# Side-chain replacements in a minibinder against a Streptomyces SseB domain protein

The starting design was a 94-residue, three-helix minibinder modelled against an SseB protein N-terminal domain-containing protein from Streptomyces. All structures and binding outcomes here were predicted by computation, and none was measured.

Target sequence (possibly a single domain): MSLADEVAAAHAGDPNPAALVGEFRRTPVLIPLVNDSLMTAELSGIRWLYAFSDEQELARFAVSRGAAPETELSYARAVGARLLDVVIPAIEGPAGVVLDAGSEQGMVFPPVSGIVPDSVAIDLTEPGKADSRPDAPVAGGAA

Starting design: MIEELEKEIEKYDEEAKKVLNSDSKEDEISEILKAALFMIRARYKPRLKRLIKKAKKLIEEGASDEEIEKVLRRIEYILDFVFDRLNRFKKAIQ

A model of the two together, with the target as the first chain:
């Protein structure tokens, strides 16, 4: 419910990214499995891991993709912190999370510092200007 | 120098708002990339403003060129990053 409140505030034009991330991190979510693999999509060089607030949101998404309403769906449950701190770093290449895809209540957690661990944050790890970042933040040691 | 960086920050913010408010196709790609842009802008706009204030304070206090340059390079790095992401998202959204 607190995650839902922060998402609603963000959609109303009052985003608080730190609070969004904090609420997501302690919120249990559903992670669809396809043949024992995570459901992902690659868009604009970022691999997006799909996650859903509850079975109703997962079912709505599956139906929008052509699944029959009675289709049984495989998924894992995890808190958002496990996704950001464990799953995302295990994915090859830059990865983020899309929560409740296709919903007006949806949100995205891109792979940047302050959201994912610094070791996989694209604003800290991608080539180009990396050698010119004199004070690039370290994620405060918690990651 | 700082005035140019301030102009670039405002340019980023205006261009990001245009993409966020655009009548793009109602598809999953556009929604995901607009949401990513929204979060990146929300993360970095306040930080860019704080860094500008820090640079102005250092100049007013007569801080070393090295200290001032360090802050300006941080601002430039963040601007390069957020513009790069904005441009990539714009291309993918149509």
């Amino acid at each position: 419910m607190s995650l839902a409140d922060e998402v609603a505030a963000a959609h109303a034009g009052d985003p608080n990214p730190a609070a969004l991330v904090g609420e997501f991190r302690r919120t249990p979510v559903l992670i669809p499995l396809v043949n024992d693999s995570l459901m992902t999509a690659e868009l604009s060089g970022i691999r997006w891991l799909y996650a859903f607030s509850d079975e109703q949101e997962l079912a709505r998404f599956a139906v929008s993709r052509g699944a029959a309403p009675e289709t049984e769906l495989s998924y894992a449950r995890a808190v958002g912190a496990r996704l950001l701190d464990v799953v995302i770093p295990a994915i090859e290449g830059p990865a983020g999370v899309v929560l409740d895809a296709g919903s007006e209540q949806g949100m995205v957690f891109p792979p940047v510092s302050g959201i994912v661990p610094d070791s996989v944050a694209i604003d800290l790890t991608e080539p180009g200007k990396a050698d010119s970042r004199p004070d690039a933040p370290v994620a405060g040691g918690a990651a | 120098m700082i005035e140019e960086l301030e102009k670039e920050i405002e340019k980023y913010d205006e261009e990001a708002k245009k993409v966020l408010n655009s009548d793009s196709k109602e598809d999953e790609i556009s929604e995901i990339l607009k949401a990513a842009l929204f979060m990146i802008r929300a993360r970095y706009k306040p930080r860019l403003k704080r860094l500008i204030k820090k640079a102005k304070k250092l100049i007013e206090e007569g801080a070393s060129d090295e200290e001032i340059e360090k802050v300006l390079r941080r601002i430039e790095y963040i601007l390069d990053f957020v513009f790069d992401r904005l441009n990539r998202f714009k291309k993918a959204i149509q």

Binder helix 2 lay across a largely hydrophobic target surface, formed by strand residues L43, W48, V98 and V108 and by P15, P17 and P110. Helix 3 sat alongside, mainly against the target's I122 to P134 stretch.

## Trial 1: I32R and A35V

On helix 2, I32 rested against the target's L43, W48 and V98, and A35 against its V108. The pair ranked worse than the start and gave no reliable pose. A buried charge or crowding by valine could each have been responsible.

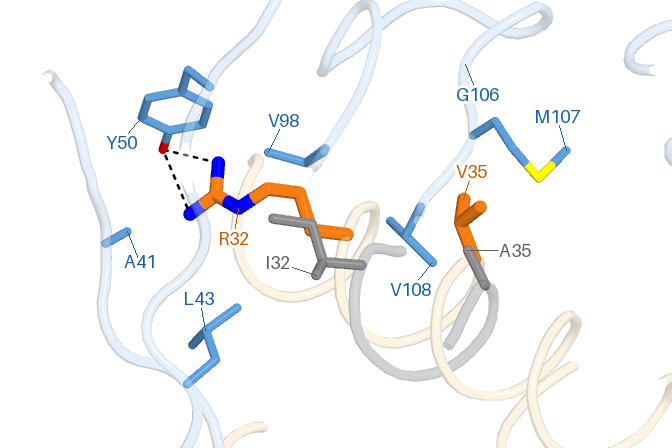
I32R and A35V near target L43, V98 and V108, with old side chains gray, new ones orange and target residues blue. Each close-up shows one of several predicted models, with close polar atoms joined by dashes; some don't hold up in repeat predictions, and the text doesn't count them.

## Trial 2: E28D

E28, early in helix 2, leaned on and hydrogen-bonded to target Y50 and formed a salt bridge with target R65. Predicted affinity decreased with aspartate. The binder could not be placed with confidence, leaving the cause unclear, but keeping the charge was not sufficient.

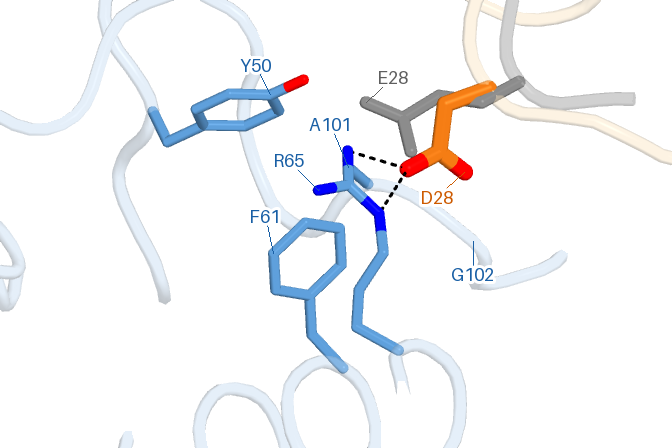
E28D with target Y50, F61 and R65.

## Trial 3: K25E

K25 sat in a binder loop without persistent target contact. Reversing its charge left the ranking about the same. Glutamate found no partner either, which probably explained the indifference.

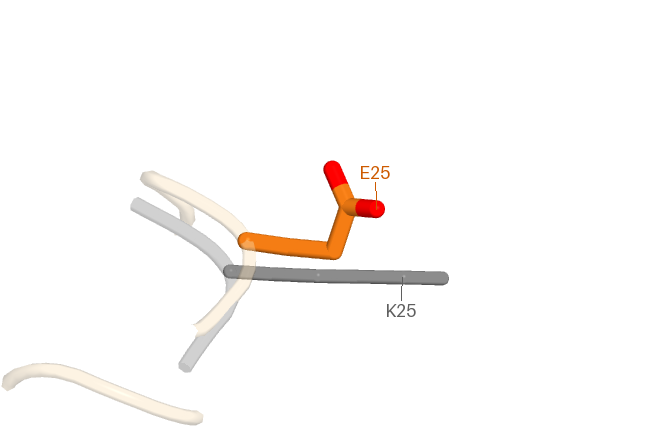
K25E, with no target residue close enough to draw.

## Trial 4: F38S

The ring of F38, on helix 2, covered target A10 and P15. Predicted affinity hardly moved. Serine only grazed P15, while the pose shifted and binder D80 gained a salt bridge with target R133, perhaps offsetting the lost packing.

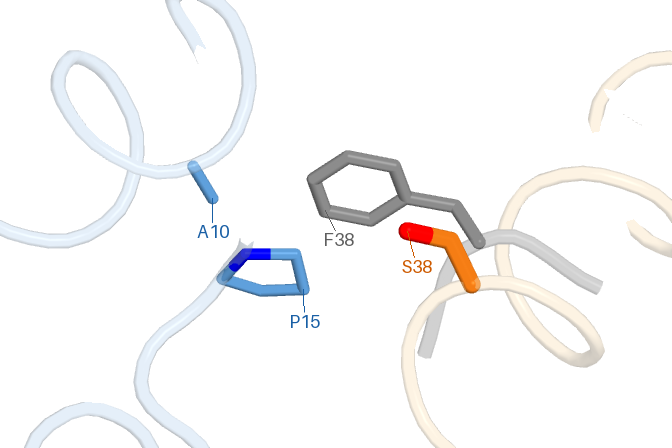
F38S beside target A10 and P15.

## Trial 5: K70N

K70, on helix 3, had no consistent contact with the target. The variant was level with the start by the score. Asparagine was equally unengaged, and the starting design remained the current lead.

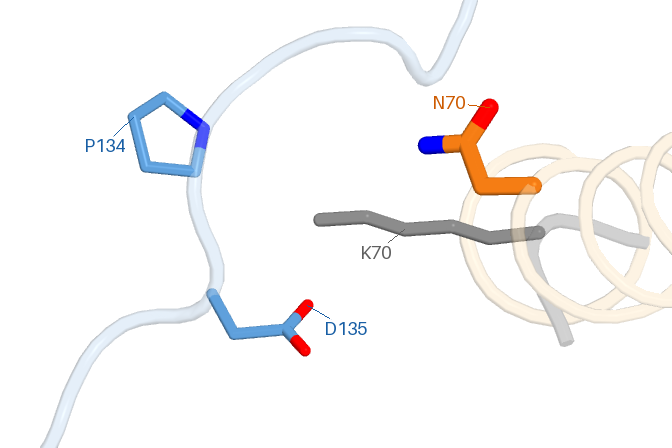
K70N with target P134 and D135.

## Trial 6: A35G

The methyl group of A35 pressed on V108 in a target strand. Removing it was predicted to improve binding greatly, and this variant became the current lead. Glycine only brushed V108, but binder I40 now reached target V112 and binder R43 reached target P17. Glycine usually costs helix stability, so the likely compensation was a closer fit of helix 2 against the target.

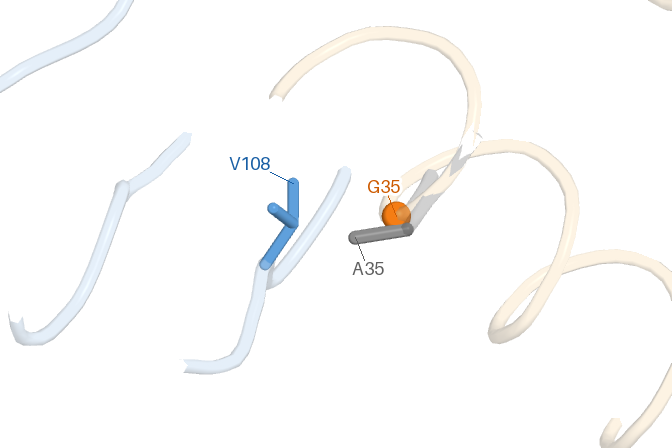
A35G facing target V108.

## Trial 7: A92D

A92, near the end of helix 3, made marginal contact with target S44. Aspartate ranked about the same as the current lead and was not kept. It hydrogen-bonded to S44, a gain possibly cancelled by the cost of stripping water from a carboxylate.

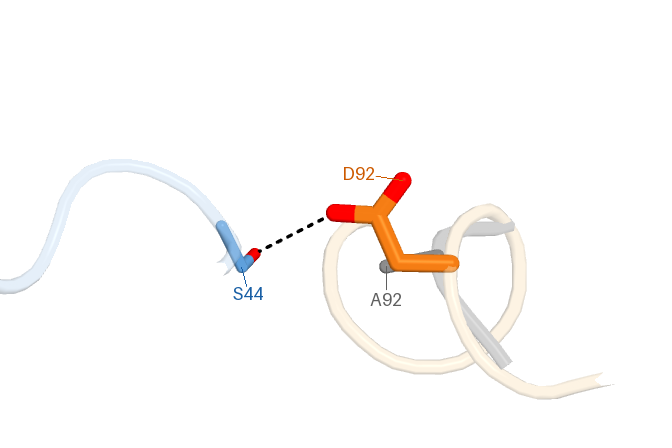
A92D next to target S44.

## Trial 8: A36I

A36, in the middle of helix 2, lay against target W48. Predicted affinity decreased sharply with isoleucine. No dependable pose emerged, though a plausible inference was that the branched side chain lacked room against the indole ring.

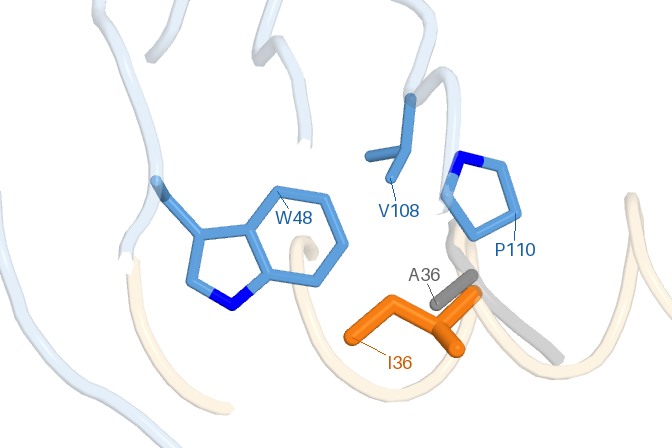
A36I with target W48, V108 and P110.

## Trial 9: E31I

In the current lead, E31 on helix 2 touched target A101 and hydrogen-bonded to the backbone of target G102. The replacement was predicted to impair binding. Isoleucine held no lasting contact, suggesting that this target loop needed a polar partner for its backbone.

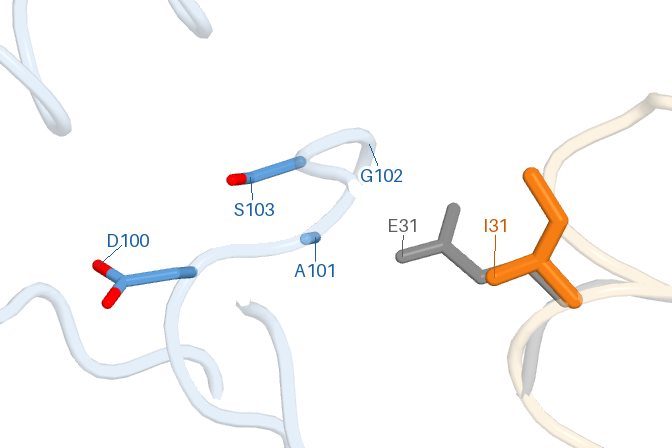
E31I by target D100, A101, G102 and S103.

## Trial 10: E28R

E28 still engaged target Y50 and R65. With arginine, the design ranked about the same. The new side chain merely skimmed target A41, L43, Y50 and R65, so the salt bridge appeared dispensable in this background. The contacts did not explain why arginine was tolerated when aspartate, in the starting design, had not been.

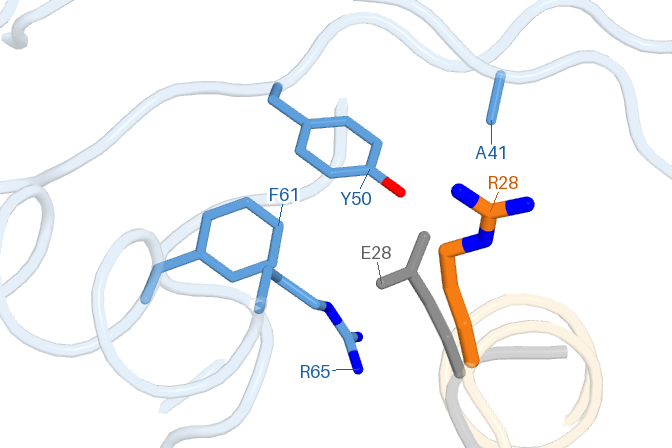
E28R among target A41, Y50, F61 and R65.

## Trial 11: A42W and F81R

A42 on helix 2 sat against target P15 and P17, while F81 on helix 3 met target V112, I122 and D123. The combination was far inferior by the score. Tryptophan lay on target P17 and A18, and arginine scarcely reached target I122 and P127. Despite some new contacts nearby, binder F38 lost target A10, and binder M39 lost target L20 and M107. Added bulk, lost aromatic packing or both could have caused the drop.

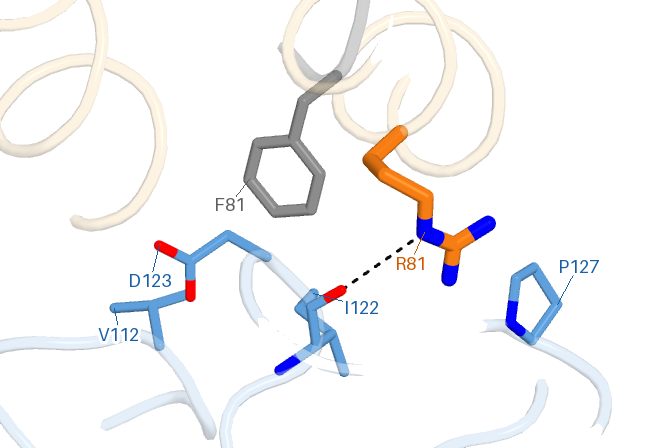
F81R with target V112, I122, D123 and P127.

## Trial 12: A36L

Leucine replaced the small A36 facing target W48. It ranked far worse. Although it contacted target I46, W48 and P110, binder L33 came off target S44, and binder M39 off target P17 and M107. The larger residue probably acted as a wedge, gaining local contacts at its neighbours' expense.

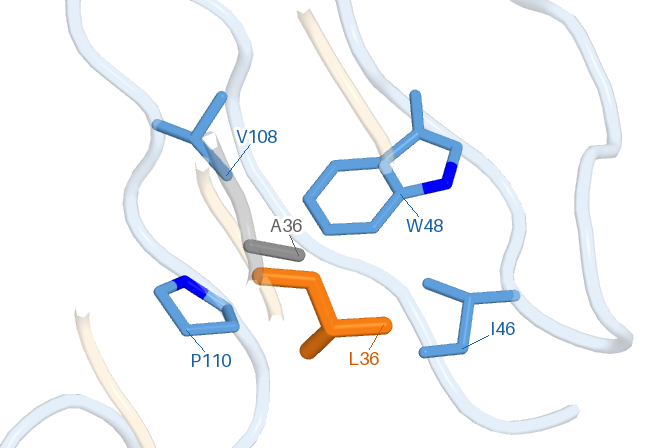
A36L with target I46, W48, V108 and P110.

## Trial 13: M39W

M39 on helix 2 extended into a hydrophobic patch of target P17, L20, M107, F109 and P110. Predicted affinity decreased. Tryptophan gave up M107 but added target V21, V108 and I115, with a hydrogen bond to the V108 backbone. Other contacts were reshuffled, with binder F38, I40 and A42 losing target A10, P110 and P15, respectively. Flexible methionine seemingly fitted the patch with less disturbance than a rigid ring.

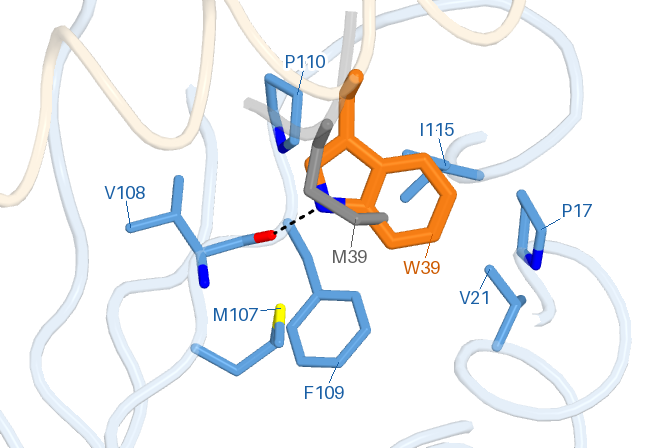
M39W amid target P17, V21, M107, V108, F109, P110 and I115.

## Trial 14: A36W

This replacement put a tryptophan where the A36 methyl had met target W48. It was predicted to impair binding severely. The ring reached target I46, W48, P110 and I122, but binder L33, I40 and A42 lost target S44, P110 and P17, respectively. As with leucine, bulk apparently unseated the helix.

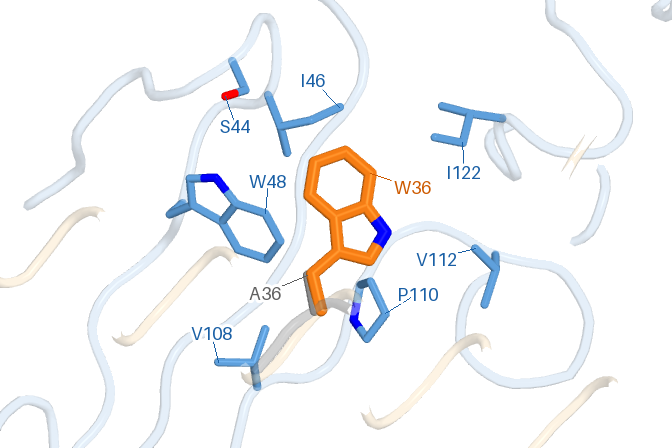
A36W with target I46, W48, P110 and I122.

## Trial 15: S64D

S64 belonged to a binder loop and had no regular target partner. Predicted affinity was essentially unchanged. Aspartate also stayed out of the interface, presumably facing solvent.

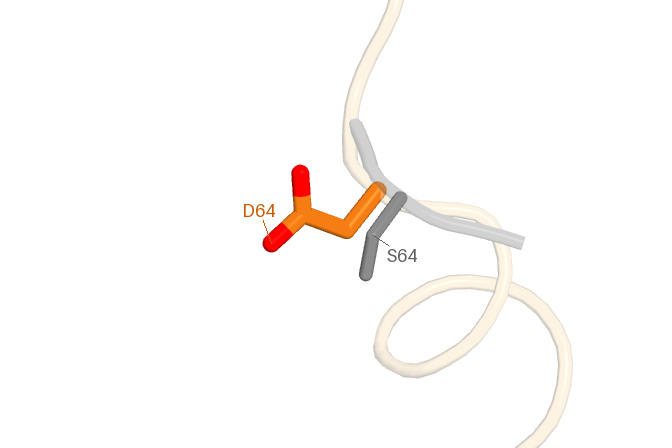
S64D, with no target residue within drawing distance.

## Trial 16: A36V and Y77M

A36 abutted target W48, and Y77 on helix 3 lay against target D123 and P134, hydrogen-bonding to the D123 backbone. Together the replacements ranked far worse. Valine touched target W48 and P110, while methionine made only glancing contact with target K129. The pose moved, and binder L33 and M39 lost packing. That resembled other enlargements of A36, but the missing tyrosine could also have mattered.

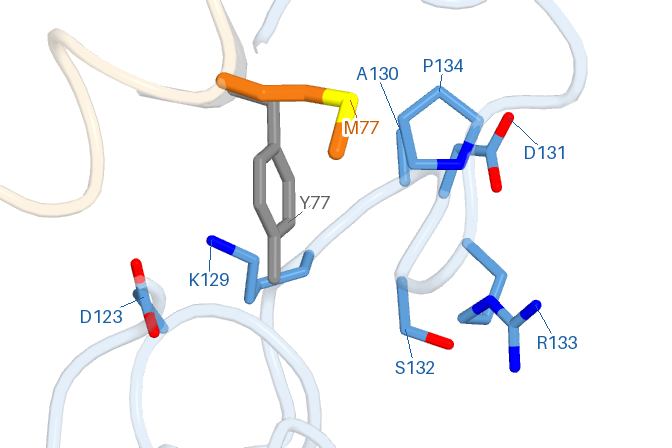
Y77M near target D123, K129, R133 and P134.

## Trial 17: I29D

I29, near the start of helix 2, rested on target L43. Predicted affinity increased, and I29D joined A35G in the current lead. Aspartate still lay against L43, binder E28 gained contact with target F61, and binder Y77 lost its packing on target D123. These changes did not clearly explain the gain. An acidic residue near a helix N-terminus can stabilize it, which may have contributed.

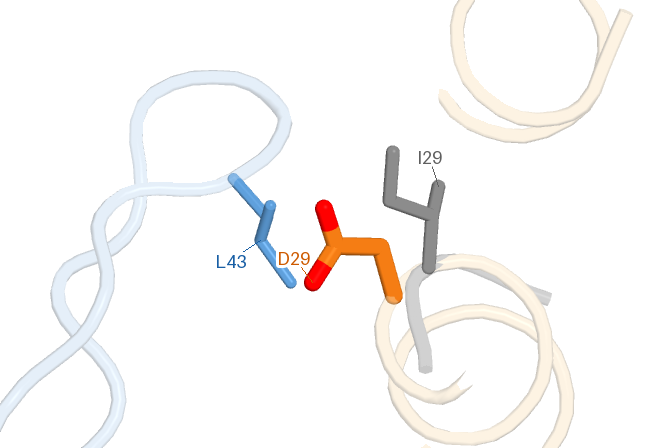
I29D beside target L43.

## Trial 18: R43I and A92D

Binder R43 on helix 2 touched target P17 and hydrogen-bonded to the side chain and backbone of target S113, while A92 just reached target S44. The pair was superior by the score and became the current lead. Isoleucine nestled against target P17 and I115, and aspartate hydrogen-bonded to S44. Binder E28 lost packing on target Y50 and F61, and binder Y44 lost its bond to S113. Since A92D alone had been neutral on an earlier lead, hydrophobic packing by isoleucine was the likelier contributor, although R43I was never tested alone.

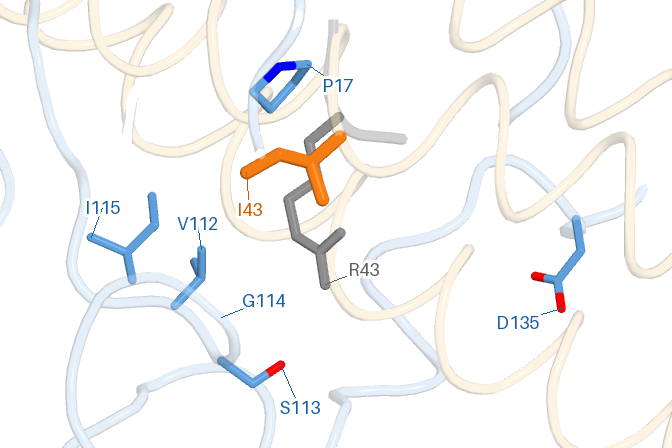
R43I with target P17, S113 and I115.

## The best design and what the predictions favored

The best design carried I29D, A35G, R43I and A92D. It ranked far better than the start, with a confidently predicted interface.

Final sequence: MIEELEKEIEKYDEEAKKVLNSDSKEDEDSEILKGALFMIRAIYKPRLKRLIKKAKKLIEEGASDEEIEKVLRRIEYILDFVFDRLNRFKKDIQ

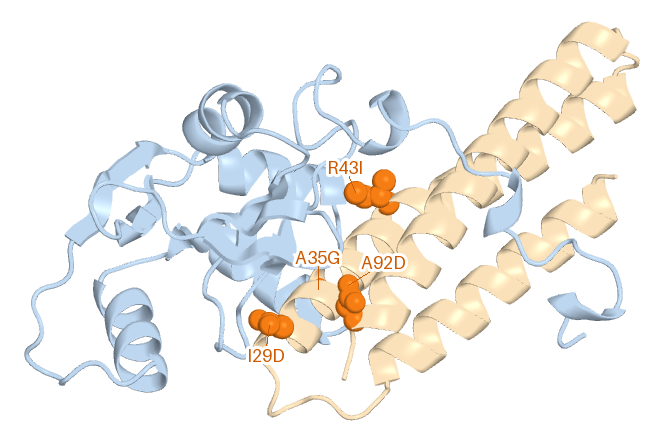
The whole final complex, with the target pale blue, the binder pale orange and side chains that differ from the start as orange spheres.

The predictions favored a helix 2 with very small residues facing the target's strands: glycine at binder position 35 over target V108, and alanine at 36 against target W48. Around them, binder I32, L33, M39, I40 and I43 supplied medium-sized hydrophobic side chains. Acidic residues suited binder positions 29 and 31. On helix 3, Y77 and F81 provided aromatic packing around target D123, though neither was tested separately. Binder positions 25, 38, 64, 70 and 92 tolerated the replacements tried, and 28 accepted arginine but not aspartate.

The clearest thing to avoid was added bulk at binder position 36, where every variant ranked far worse. Tryptophan at 39 and isoleucine at 31 were also disfavored, as were the pairs that put arginine at 32 or 81. Overall, the predictions favored side chains that let all of helix 2 sit snugly over larger ones that gathered contacts for themselves.